Interviewer: What surface does this minibinder cover?

Designer: A mostly helical patch on Mini-ribonuclease 3, where proline, isoleucine and phenylalanine side chains lie among acidic and basic ones. All structures here, and the outcomes judged from them, are computed rather than measured.

Interviewer: The target sequence is: MIDPHRLSGADLAFIGDAYYELKIRHYLLSKGITNLQKLHDYSVKYVSRTAQHFIINKIFDDLNPEEIRIFKRGRNYQYKTKTDDYINASGFEAVIGYLYLQENFERLDSIISKAIMIIEGNNNE

The 68-residue binder starts as: SRRYERIYRRYARFLEDAVRRNPQPENAFLFEDMDASLDIMKRAIRKGNPARFDQGMRWFDEAEAKIQ

Predicted structure:
């Protein structure tokens, strides 16, 4: 049994990266995209560090204190040598990983649905 | 604005005192959640968002109520 309170921000981001990518890939397949190059190209629009940075800035005021604490844990691990995009993407992934290990799938679905809408709204100008 | 700043400072002092009164390590997450709630309150003052400030206060109070 994994206790997410005992994990570093890097550990949480590690698993959050995988979970977020899995959900995005599932989403893209559900839209009928089956060409491998297109799947890769479209997935980058949602999972890149720049995309994650953009998403977290849009949803930050919707986060509760527990999520903000974990976001800071994920950011602080990357602080010294990385760009803002990298640092904030790492914090976003840490929140995803934390919620995944908490099995809070209702909250995860809400956040990831918002992430998708934010990316697609920005792209559809 | 001065009213929200006074409330914020009162909450911040309360947390400082609570940490001294309750040194047990099992309360650490509660104090961290209270501190995060203070950050929400402070940001809400800067953004002029009273509803978010009130939400931060409620979260602070919820965490504080769990301290044994």
């Amino acid at each position: 049994m994994i206790d997410p309170h005992r994990l570093s921000g890097a550990d949480l981001a590690f698993i959050g990266d995988a979970y977020y990518e899995l959900k995005i890939r599932h989403y893209l397949l559900s839209k009928g995209i089956t060409n491998l190059q297109k799947l890769h190209d479209y997935s980058v629009k949602y999972v890149s560090r720049t995309a994650q940075h953009f998403i977290i800035n849009k949803i930050f005021d919707d986060l509760n204190p527990e999520e903000i604490r974990i976001f800071k844990r994920g950011r602080n691990y990357q602080y010294k040598t990385k760009t803002d995009d990298y640092i904030n993407a790492s914090g976003f992934e840490a929140v995803i990983g934390y919620l995944y290990l908490q099995e809070n799938f209702e909250r995860l679905d809400s956040i990831i649905s918002k992430a998708i809408m934010i990316i697609e709204g920005n792209n559809n100008e | 604005s001065r009213r929200y700043e006074r409330i914020y400072r009162r909450y911040a002092r309360f947390l400082e005192d609570a940490v001294r009164r309750n040194p047990q390590p099992e309360n650490a997450f509660l104090f961290e959640d209270m501190d995060a709630s203070l950050d929400i309150m402070k940001r809400a003052i800067r953004k002029g968002n009273p509803a978010r400030f009130d939400q931060g206060m409620r979260w602070f109070d919820e965490a504080e109520a769990k301290i044994q």

What does mutating binder arginine 52 to tyrosine do?

Designer: Predicted affinity falls relative to the parent sequence, meaning the best design so far. Arg52, in binder helix 3, hydrogen-bonds to the backbone of target Asp61 and Leu63. The variant has no reliable placement, perhaps because tyrosine cannot reproduce those bonds.

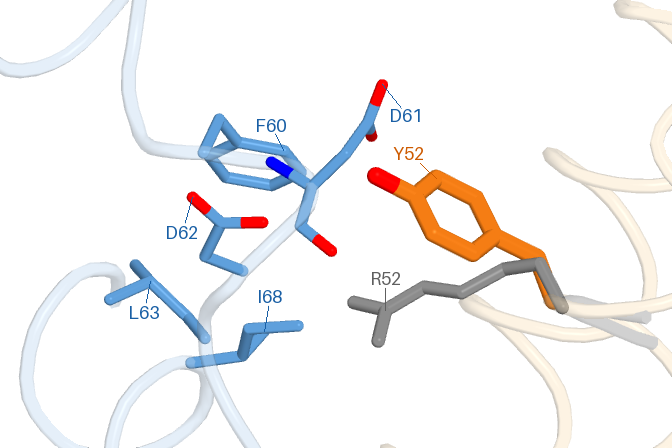
Arginine 52 to tyrosine, overlaid on the parent pose, with the old side chain gray, the new orange, and target Phe60, Asp61, Asp62, Leu63 and Ile68 blue. Here and below, any dashes link polar atoms that lie close in one sampled model; the description keeps to bonds found in a majority of the models.

Interviewer: And aspartate 33 to serine, arginine 52 to tyrosine and tryptophan 59 to tyrosine?

Designer: The modelled interface deteriorates. In the parent, Asp33 forms a salt bridge with target Arg69, and Trp59 rests against target Asn64 and Pro65. No clear pose emerges, and the mutation at 52 may suffice to explain that.

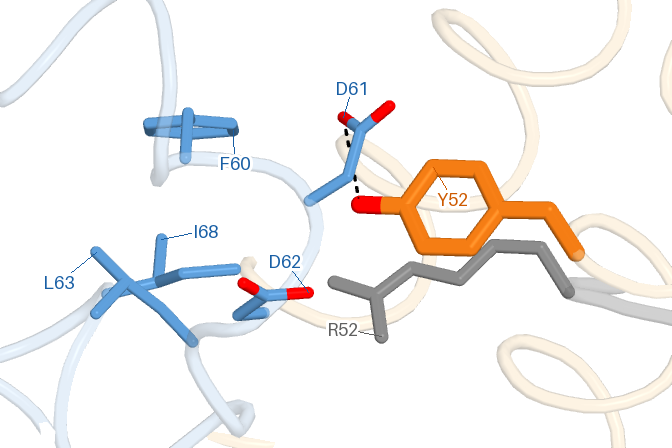
Arginine 52 to tyrosine near target Asp61, Asp62 and Leu63.

Interviewer: What about glutamate 32 to proline, aspartate 39 to glycine and arginine 43 to glutamate?

Designer: Together they are predicted to be harmful. Along binder helix 2, Glu32 touches target Arg69, while Asp39 and Arg43 pair with target Lys72 and Asp61, respectively. Lost charge pairing or a weakened helix could explain the uncertain docking.

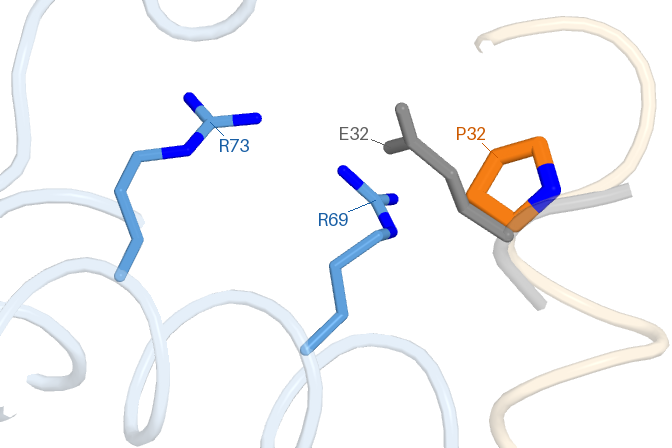
Glutamate 32 to proline, overlaid on the parent pose near target Arg69 and Arg73.

Interviewer: Glutamate 32 to histidine, alanine 36 to proline and serine 37 to asparagine?

Designer: This variant is computed to be unfavorable. Binder Ala36 sits against target Pro65, which binder Ser37 only grazes. The new contacts are unresolved, though a proline here plausibly distorts helix 2.

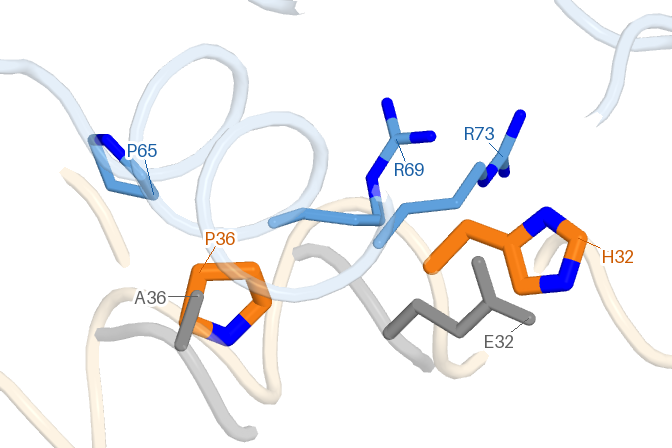
Glutamate 32 to histidine and alanine 36 to proline, overlaid on the parent pose near target Pro65 and Arg69.

Interviewer: How about phenylalanine 29 to asparagine, alanine 36 to glycine and arginine 43 to lysine?

Designer: They are predicted to destabilize the complex. Binder Phe29 originally meets target His5, and Arg43 lies against target Phe60 and Asp61. Smaller side chains may sacrifice packing, but there is no dependable pose to confirm it.

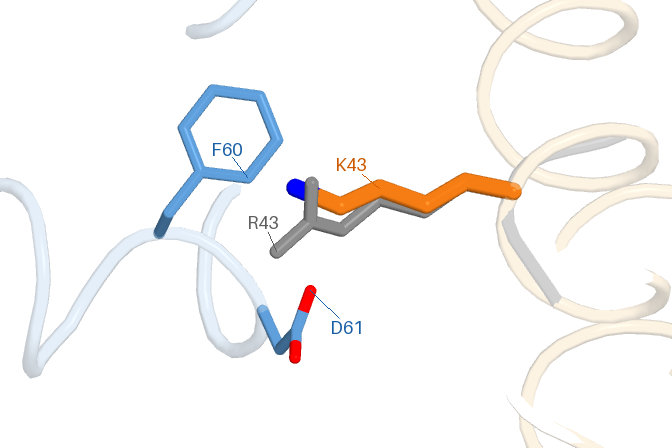
Arginine 43 to lysine, overlaid on the parent pose near target Phe60 and Asp61.

Interviewer: Glutamate 32 to lysine alone?

Designer: Predicted affinity falls. A positive side chain replaces a negative one beside target Arg69, so repulsion may be why the binder finds no definite position.

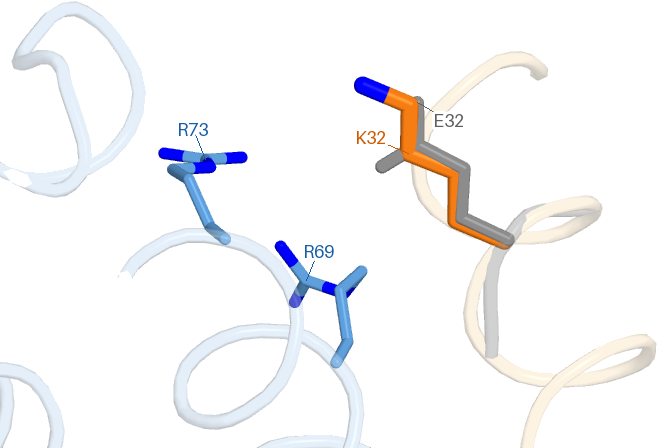
Glutamate 32 to lysine, overlaid on the parent pose near target Arg69 and Arg73.

Interviewer: Arginine 9 to glutamate, phenylalanine 29 to glutamate and tryptophan 59 to aspartate?

Designer: The combination is predicted to be harmful. Arg9, in binder helix 1, has no consistent target contact, but the aromatic rings cover target His5, Asn64 and Pro65. Acids probably replace that packing poorly, and the placement becomes uncertain.

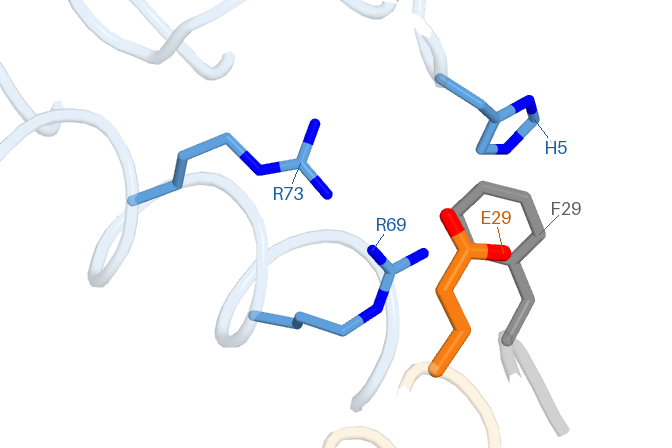
Phenylalanine 29 to glutamate, with target His5, Arg69 and Arg73.

Interviewer: What does glutamate 32 to arginine do?

Designer: It is computed to be unfavorable. Like lysine, it yields no trustworthy pose, supporting the inference that positive charge is unwelcome here beside target Arg69.

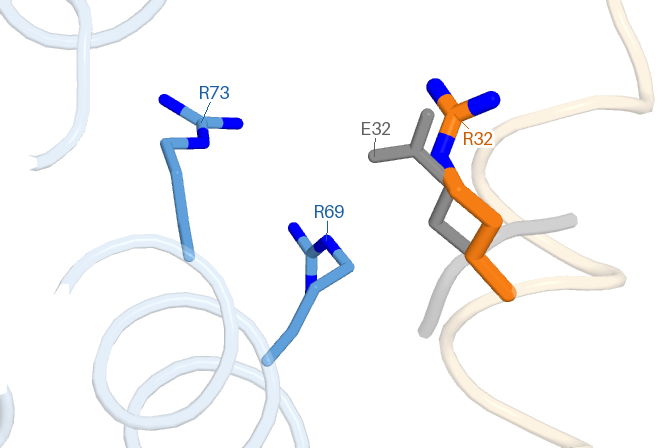
Glutamate 32 to arginine, with target Arg69 and Arg73.

Interviewer: And alanine 36 to asparagine?

Designer: The modelled interface improves, and this becomes the parent sequence. Alanine only touches target Pro65. Asparagine keeps that contact, reaches target Ile68, and hydrogen-bonds to the target's Pro65 backbone and Lys72. An amide both donates and accepts hydrogen bonds, which likely suits this spot. Elsewhere, binder Lys47 gains a salt bridge with target Asp61, while binder Arg43 leaves target Phe60.

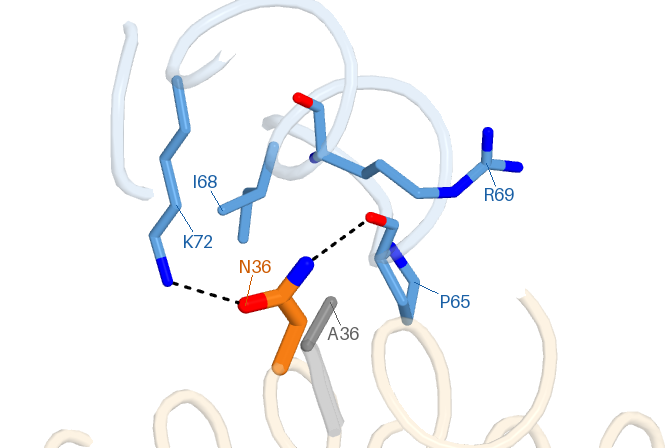
Alanine 36 to asparagine among target Pro65, Ile68, Arg69 and Lys72.

Interviewer: Glutamate 32 to valine, arginine 43 to glutamate and arginine 52 to leucine?

Designer: Predicted affinity falls sharply. Glutamate at 43 would face target Asp61 with like charge, and leucine's side chain cannot make Arg52's hydrogen bonds to the target backbone. With no settled pose, neither effect can be separated from the change beside target Arg69.

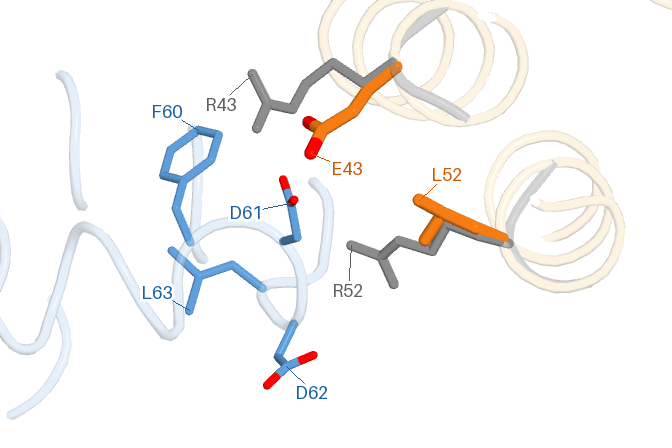
Arginine 52 to leucine and arginine 43 to glutamate, overlaid on the parent pose near target Asp61 and Leu63.

Interviewer: Aspartate 33 to tyrosine, isoleucine 40 to lysine and arginine 52 to serine?

Designer: These are predicted to destabilize the complex greatly. They remove the side chains bonding to target Arg69 and the target backbone, and put charge where binder Ile40 meets the target's nonpolar Pro65 and Ile68. Any of these could account for the unresolved docking.

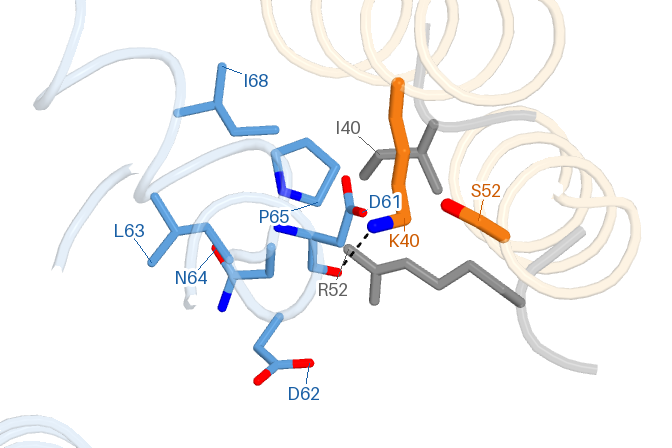
Isoleucine 40 to lysine and arginine 52 to serine, with target Asp61, Leu63, Pro65 and Ile68.

Interviewer: Phenylalanine 29 to proline, isoleucine 40 to leucine and tryptophan 59 to tyrosine?

Designer: Predicted affinity rises sharply, and all three enter the parent sequence. Pro29 touches target Arg69, as Phe29 does in the outgoing parent. Leu40 keeps target Pro65 and Ile68 and adds Asp61, while Tyr59 retains target Asn64 and Pro65. Binder Arg43 regains target Phe60. Binder Arg52 loses its bond to target Leu63 but lies against target Asp61 and forms a salt bridge with Asp62. The fit seems to adjust broadly, so no single mutation earns the credit.

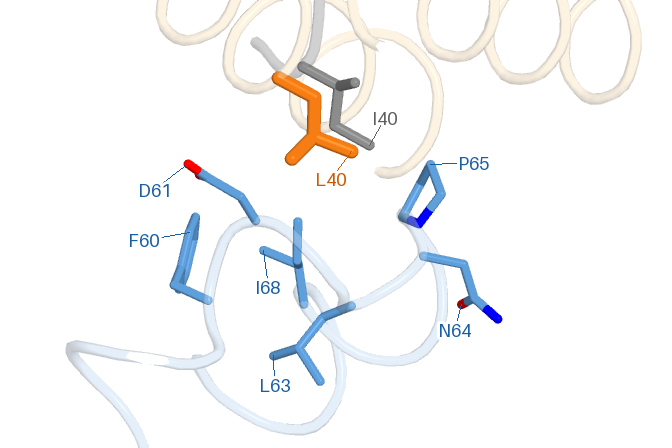
Isoleucine 40 to leucine among target Asp61, Pro65 and Ile68.

Interviewer: What about asparagine 36 to glutamate?

Designer: It is computed to be strongly unfavorable. Glutamate might pair with target Lys72, but it is longer and cannot donate asparagine's hydrogen bond to the target's Pro65 backbone. That may be why no convincing pose appears.

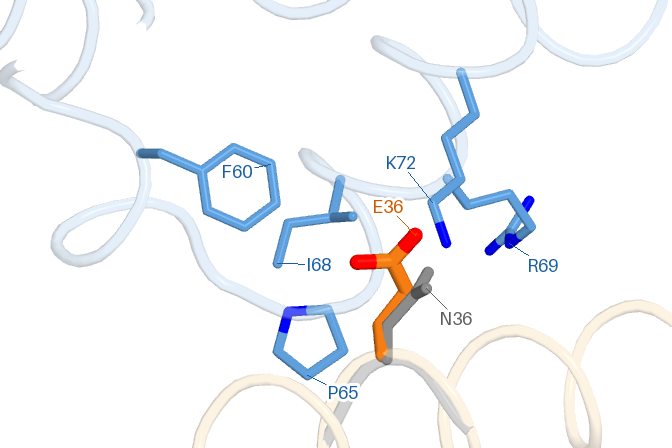
Asparagine 36 to glutamate, overlaid on the parent pose near target Pro65, Ile68 and Lys72.

Interviewer: Glutamate 32 to aspartate, arginine 43 to isoleucine and lysine 47 to serine?

Designer: The modelled interface deteriorates severely. Binder Arg43 and Lys47 both pair with target Asp61, and their replacements are uncharged. That probably contributes to the doubtful placement, although the shorter acid beside target Arg69 may too.

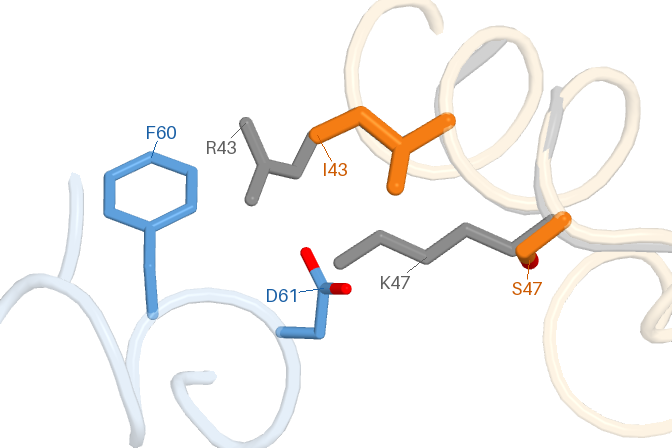
Arginine 43 to isoleucine and lysine 47 to serine, overlaid on the parent pose near target Phe60 and Asp61.

Interviewer: And tyrosine 59 to phenylalanine?

Designer: It is predicted to be very harmful. Both rings contact target Asn64 and Pro65, so the local contacts do not explain it. Removing the hydroxyl may shift the binder: its Leu40 leaves target Ile68, its Asp33 moves from target Pro65 to Glu66, and its Arg52 trades packing against target Asp61 for a backbone bond to Leu63.

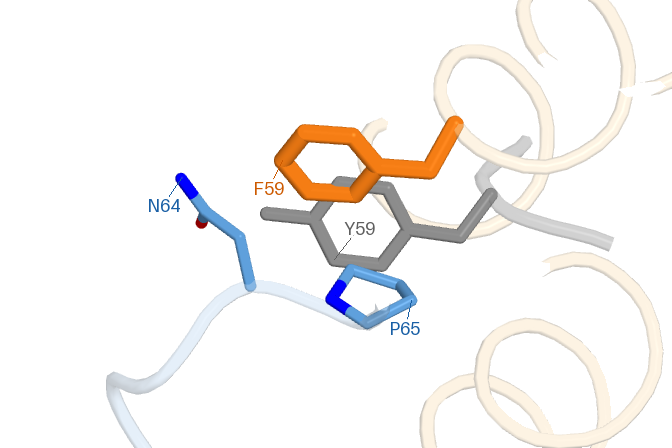
Tyrosine 59 to phenylalanine beside target Asn64 and Pro65.

Interviewer: Phenylalanine 14 to methionine, aspartate 39 to glutamine and isoleucine 67 to valine?

Designer: The set is predicted to be helpful and is kept. In the parent, Asp39 only brushes target Phe60, whereas Gln39 packs against it and hydrogen-bonds to target Lys72. Binder positions 14, in helix 1, and 67, in a loop, make no lasting target contact before or after. Glutamine is a plausible contributor, but no variant isolates it.

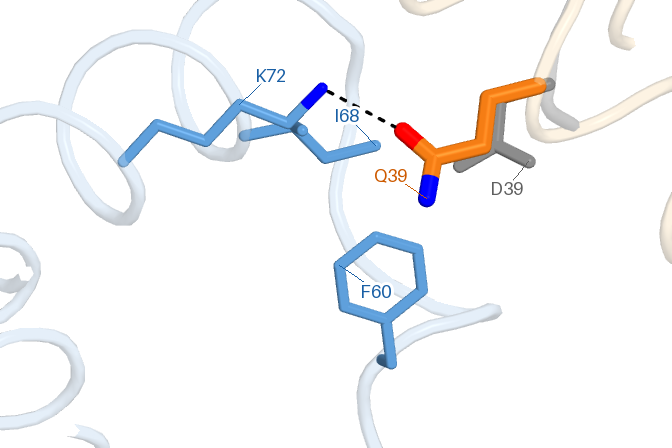
Aspartate 39 to glutamine near target Phe60, Ile68 and Lys72.

Interviewer: Which design is best overall?

Designer: That last variant, with predicted affinity far above the start. It carries Met14, Pro29, Asn36, Gln39, Leu40, Tyr59 and Val67: SRRYERIYRRYARMLEDAVRRNPQPENAPLFEDMDNSLQLMKRAIRKGNPARFDQGMRYFDEAEAKVQ

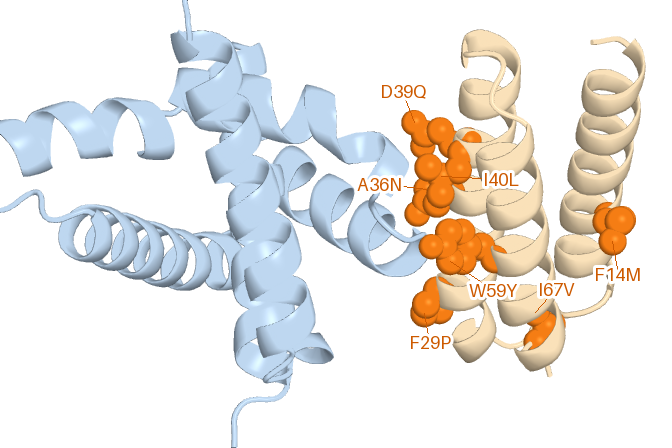
The final complex, with the target pale blue, the binder pale orange and side chains that differ from the start as orange spheres.

Interviewer: What does this target want from a binder?

Designer: The predictions favor packing around target Pro65 and Ile68, flanked by complementary charges. Centrally, they favor binder Asn36 for its hydrogen-bonding amide and tyrosine over phenylalanine at 59, both supported by single mutations. Aliphatic Leu40, polar Gln39 and Pro29 also line the interface, though their support comes only from combinations.

On one flank, binder Arg43, Lys47 and Arg52 meet target Asp61 and Asp62, with Arg52 also bonding to the backbone. On the other, binder Glu32 and Asp33 face target Arg69. The predictions disfavor positive charge at binder position 32, glutamate at 36 and tyrosine at 52. Less directly, they argue against proline at 32 or 36, glycine at 36 or 39, charge at 40, and removing the basic side chains around target Asp61.